Side-chain replacements in a nanobody against a diatom glutaredoxin domain

The surface this nanobody covers is a stretch of short helices and loops on a glutaredoxin domain-containing protein from Bacillariophyta, where glutamates border a small hydrophobic patch. All structures and binding changes described here are computed, and none has been checked by experiment.

Target sequence: MSEAKKLIVLVSNGCHDRTQSSNQEKAQSWFLSRKVPMIIVDGMDANQREKRNELFEISGIRGNYPQFFFEDKEGSISFFGSFEKIEQLNETSGLPAEVLAQHPEIETWEKVFGSVVESFE

Starting nanobody: QVQLQESGGGLVQPGGSLRLSCAASGSISSLNAAGWYRQPPGKQREWVATILRSSRPLYADSVKGRFAISRDNAKNTVYLQMNDLKPEDTAVYYCNAIRDSRQSWGQGTQVTVSS

Numbering runs sequentially along each chain, and replacements are always in the binder. At the start, CDR2 lays L52 and L58 on the patch and makes polar contacts with target E91 and E105, while framework W47 rests against target V99, Q102 and H103. Each variant is compared with the parent sequence, the best design so far.

The first variant is L52→K + L58→A. L52 lies against target E91 and L95, and L58 against target H103 and I106. Swap these in and the nanobody ends up a much weaker predicted binder. No reliable pose emerges, plausibly because a charged lysine and a small alanine cover the patch poorly.

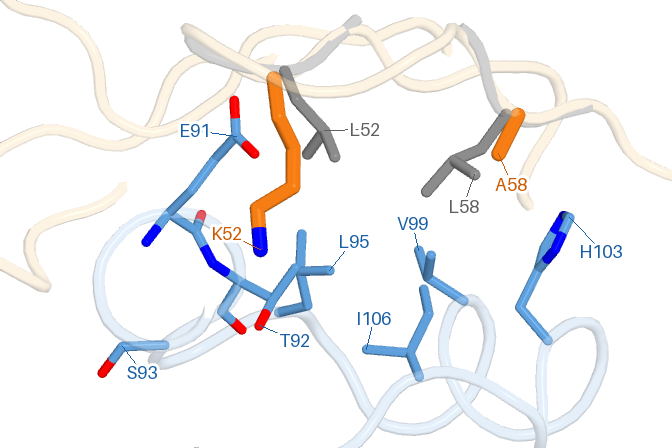
L52→K + L58→A overlaid on the parent pose, with old side chains gray, new ones orange, and target residues including E91, L95, H103 and I106 blue. Here and below, any dashes link polar atoms that lie close in one sampled model; a bond that most other predictions lack is treated as absent in the text.

In N32→A + R53→K, the asparagine grazes target N90, E91 and S93, and the arginine's backbone hydrogen-bonds to target E91. The variant shows a predicted affinity loss. Its placement is uncertain, so contacts cannot explain why.

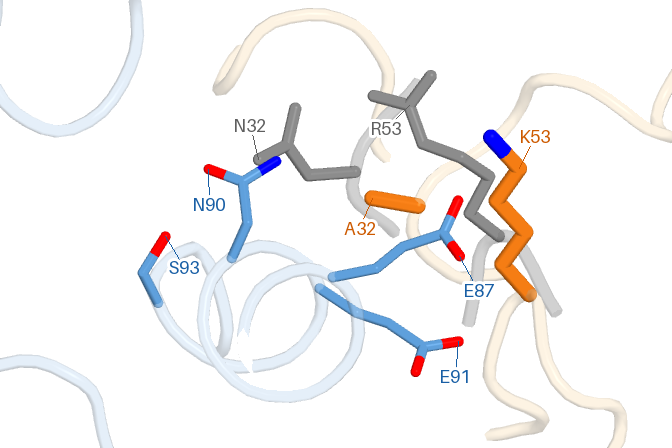
N32→A + R53→K near target N90, E91 and S93.

N32→Y + S54→A changes the same asparagine and a serine that hydrogen-bonds to target E91 through both backbone and side chain. Predicted binding decreases sharply. No pose is trustworthy, but alanine lacks the bonding hydroxyl, and tyrosine may crowd its site.

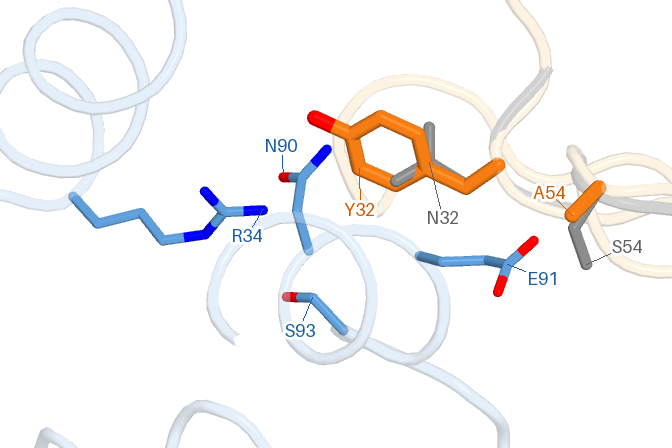
N32→Y + S54→A overlaid on the parent pose near target N90, E91 and S93.

T50→I + R56→N replaces a threonine that brushes target L95 and V99 and an arginine salt-bridged to target E105. Relative to the parent sequence, it weakens the modelled association. The new geometry is unresolved, though losing the charge pair is a likely cost.

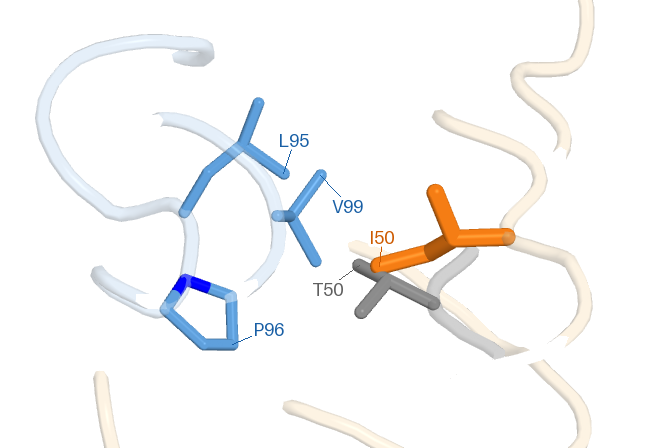
T50→I beside target L95, P96 and V99.

N32→R + L52→I + I98→W alters the lightly engaged asparagine, the leucine on target E91 and L95, and an isoleucine on target P96. This variant is predicted to associate less readily than the parent. It finds no dependable pose, perhaps because the bulkier or differently branched side chains fit poorly.

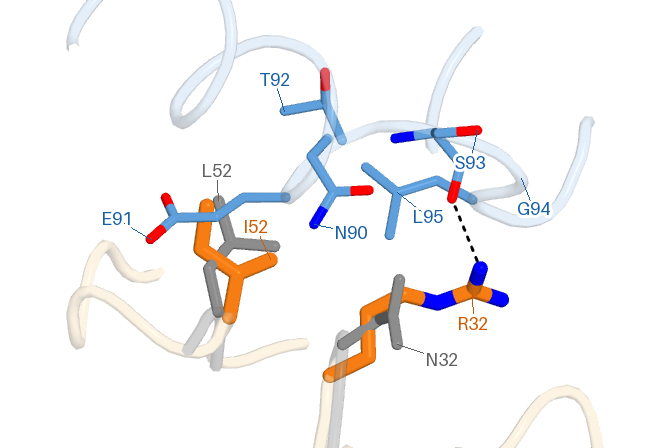
N32→R + L52→I near target N90, E91 and L95.

S101→Y + Q103→H falls in CDR3, where the serine has no lasting contact and the glutamine only skims target P96. Predicted binding is improved, and both replacements are carried forward. Y101 packs against target R34, S93, G94 and E110 and hydrogen-bonds to S93 and E110. Binder H103 bonds to the backbone of target G94 and rests on P96. Elsewhere in the binder, N32 and W47 gain hydrogen bonds, while Y37 leaves target E98 and I98 leaves target P96. The new rings probably help by combining broad packing with polar groups that reach the target loop.

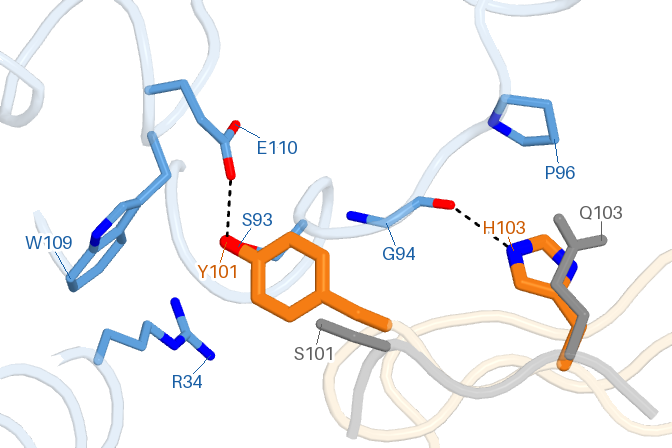
S101→Y + Q103→H with target R34, S93, G94, P96 and E110.

R53→K + Y101→G + H103→Q replaces both rings on that loop, along with an arginine now barely reaching target E91. With these changes the nanobody ends up a far weaker predicted binder. G101 has no stable contact, K53 and Q103 only graze the target, and binder N32 loses its hold. This supports the idea that the rings anchor CDR3.

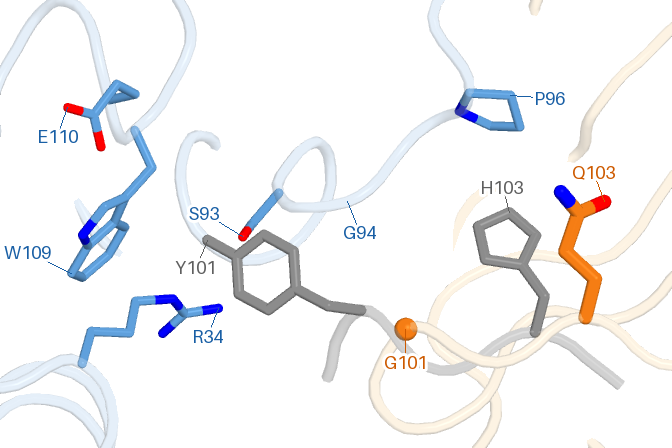
Y101→G + H103→Q with target R34, G94, P96 and E110.

In L52→Q + I98→Y + Y101→N, the leucine covers target E91, T92 and L95, the isoleucine meets target G94 and L95, and the tyrosine lies between target R34 and the loop. The result is a large predicted affinity loss. No clear pose remains, and lost packing at 52 and 101 may be responsible.

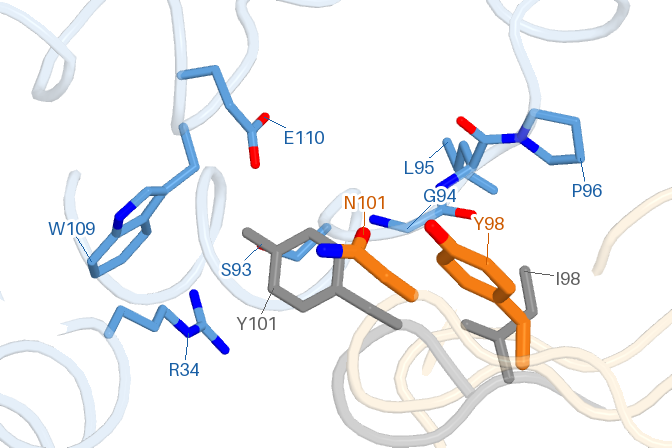
I98→Y + Y101→N overlaid on the parent pose near target R34, G94 and L95.

S54→K + L58→R + Y59→E changes the serine on target E91, the leucine on target H103 and I106, and a tyrosine whose backbone bonds to that histidine. Computed binding falls steeply. The complex cannot be placed reliably, and burying new charges along CDR2 is a plausible penalty.

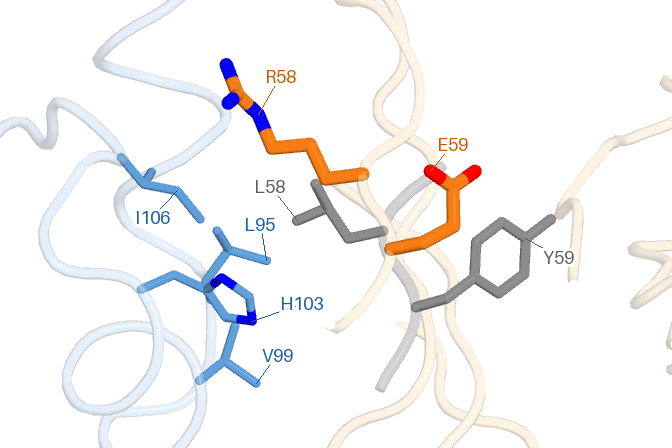
L58→R + Y59→E near target V99, H103 and I106.

A33→W + L52→Y + R53→K replaces the leucine on the patch and residues that lightly touch target L95 (A33) and E91 (R53). It greatly weakens the predicted association relative to the parent. The pose is uncertain, but the large rings may simply lack room.

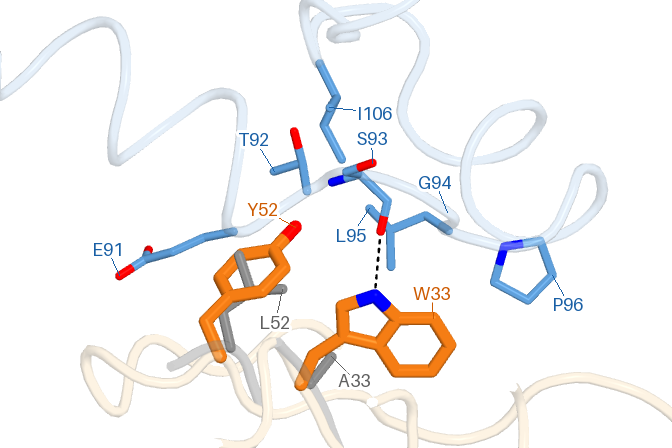
A33→W + L52→Y near target E91, T92 and L95.

N32→D + L52→Q changes the same leucine and the asparagine, which now bonds to the backbone of target N90 and S93 and packs against E91. The variant is expected to associate far less readily, and has no convincing pose. Aspartate may be repelled by target E91, while glutamine makes a hydrophobic contact polar.

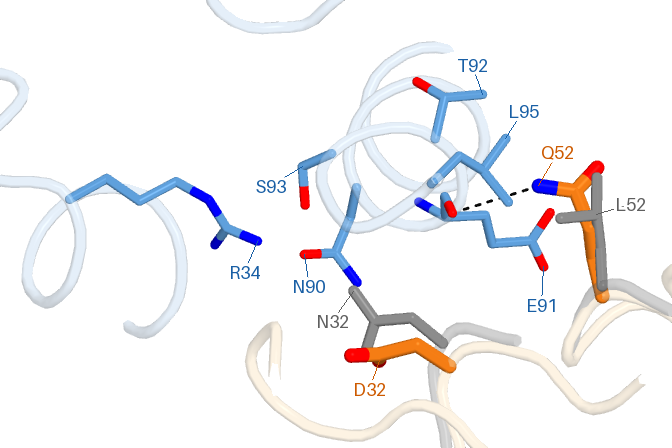
N32→D + L52→Q with target N90, E91, S93 and L95.

In S29→A + A33→S + P57→L, only A33 has even a marginal contact, with target L95. Modelled binding is improved, and this becomes the parent sequence. S33 brushes target E91 and L95, while A29 and L57 make no steady contact. Binder Y37 settles on target P96, and N32 loses its bond to target S93. These small shifts do not explain the gain.

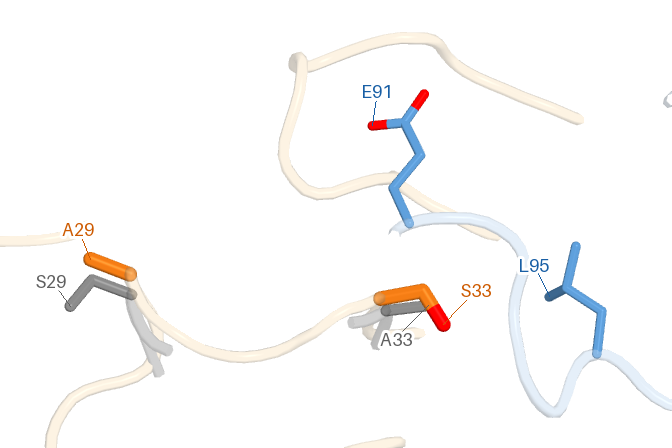
S29→A + A33→S with target E91 and L95.

S33→L + S54→D + L58→A replaces the new serine, the serine bonded to target E91, and the leucine on target H103 and I106. Make these swaps and the predicted binder is much weaker. The pose shifts: L33 meets target E91, D54 loses contact, and A58 moves to target V99 and Q102. Repulsion between D54 and target E91, together with lost leucine packing, could drive the slide.

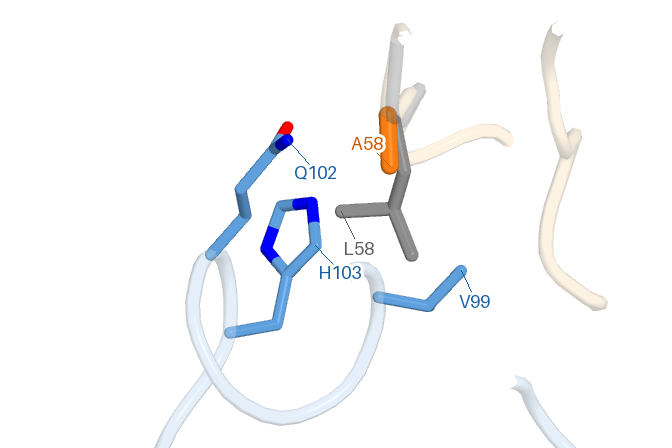
L58→A near target V99, Q102 and H103, with the parent overlaid on the new pose.

In S30→D + A34→V + R53→Q, the first two positions have no steady contact, while R53 now sits near the like charge of target K26. The variant gives a predicted affinity gain and becomes the parent. D30 and V34 stay off the target, and the Q53 backbone bonds to target E91. Relief of repulsion is a reasonable explanation, although no replacement is tested alone.

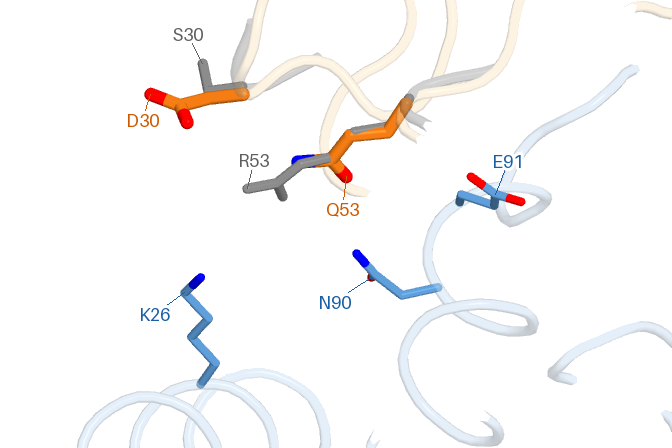
S30→D + R53→Q with target K26, N90 and E91.

D100→M + Y101→E replaces an aspartate now salt-bridged to target R34 and the tyrosine bonded to target S93 and E110. Predicted binding decreases. M100 packs against target W30 and R34, while E101 keeps only the bond to target S93. The new packing apparently cannot repay the loss of the ring and the charge pair.

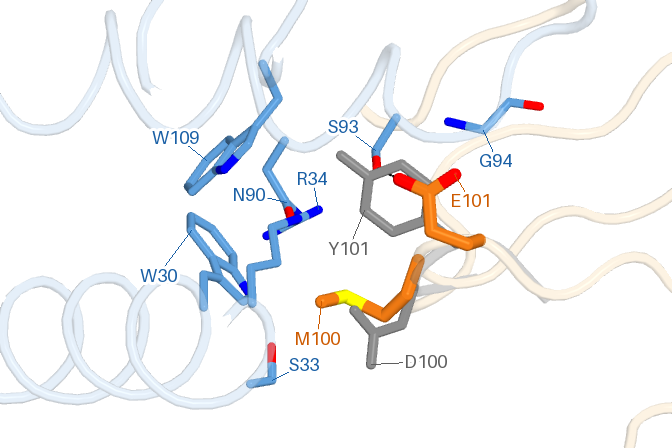
D100→M + Y101→E with target W30, R34 and S93.

V34→M + Y101→D + H103→Q changes a noncontacting valine and the rings around target G94. Against the parent, it weakens the computed association greatly. M34 stays out of contact, D101 still bonds to target S93 and G94, and Q103 merely skims the loop. Binder D100 also loses its salt bridge, and the remaining hydrogen bonds seem a poor substitute for ring packing.

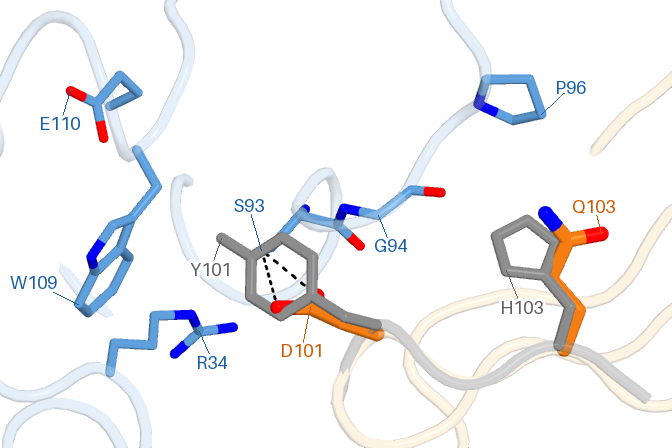
Y101→D + H103→Q with target R34, S93, G94 and P96.

L52→E + L58→G + I98→F replaces side chains resting, respectively, on target E91, on H103 and I106, and on G94 and L95. The variant is predicted to associate much less readily. Its pose is unresolved, but glutamate would face another acid and glycine would leave the patch uncovered.

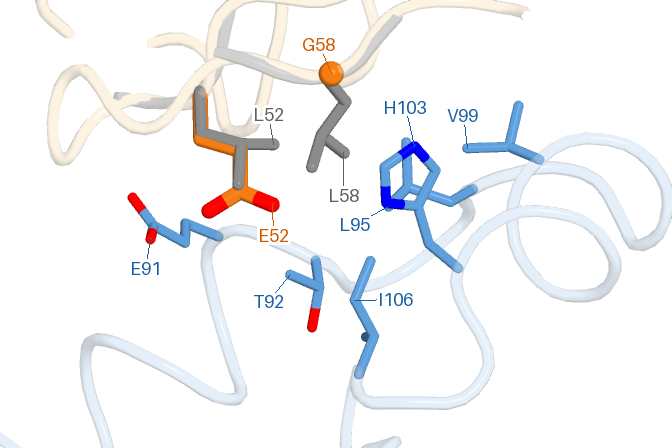
L52→E + L58→G overlaid on the parent pose near target E91, H103 and I106.

R56→N + D100→I changes the salt-bridge partners of target E105 and R34. Predicted binding is impaired. N56 only grazes target E91, I100 leans on target R34, and Y101 loses its bond to target S93. Complementary charge probably serves better than these neutral contacts.

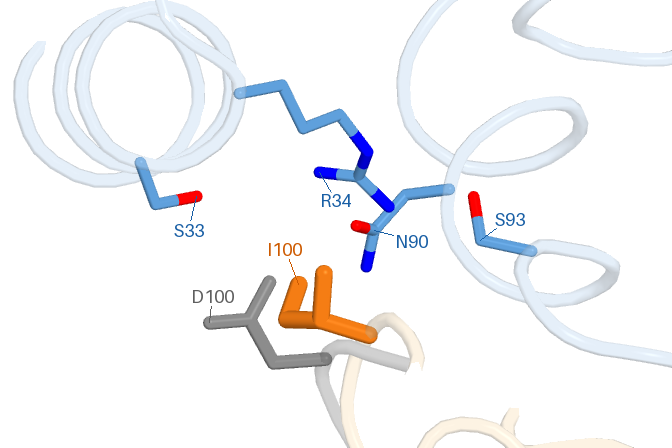
D100→I beside target S33, R34 and S93.

S54→A + R56→L + D100→E alters the partners of target E91, E105 and R34, in that order. The nanobody ends up a far weaker predicted binder, with no reliable pose. Since position 100 keeps its charge, the missing polar groups in CDR2 are the likelier cause.

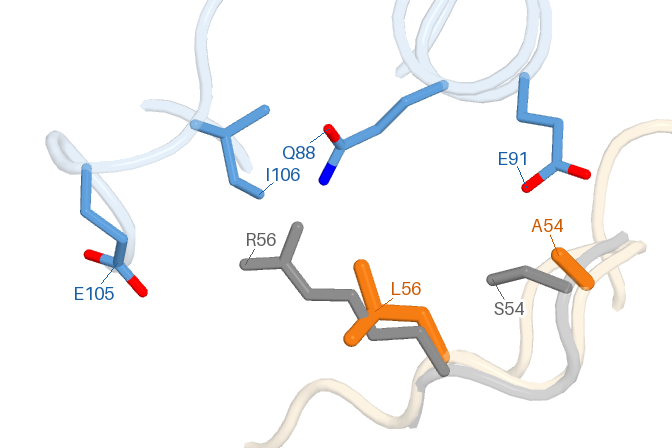
S54→A + R56→L overlaid on the parent pose near target E91 and E105.

The best design overall carries S29→A + S30→D + A33→S + A34→V + R53→Q + P57→L + S101→Y + Q103→H. It is predicted to bind far better than the start, with a confidently modelled interface.

Final nanobody: QVQLQESGGGLVQPGGSLRLSCAASGSIADLNSVGWYRQPPGKQREWVATILQSSRLLYADSVKGRFAISRDNAKNTVYLQMNDLKPEDTAVYYCNAIRDYRHSWGQGTQVTVSS

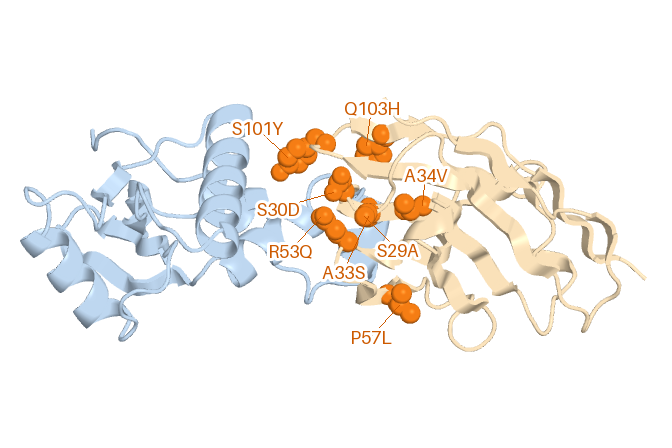
The final complex, with the target pale blue, the binder pale orange, and side chains that differ from the start as orange spheres.

The predictions favor a binder with polar rings in CDR3, tyrosine at 101 and histidine at 103, that both pack and hydrogen-bond along the target loop from S93 to P96. They favor keeping W47, L52, L58 and I98 for nonpolar packing, N32 and S54 for hydrogen bonds around target N90 and E91, and R56 and D100 opposite target E105 and R34. A neutral residue at 53 appears to suit nearby target K26. They disfavor acids facing target E91, charged or shortened replacements for the leucines at 52 and 58, extra bulk at 32, 33 or 98, and removal of the CDR3 rings. Because every variant combines replacements, each single-position preference remains an inference.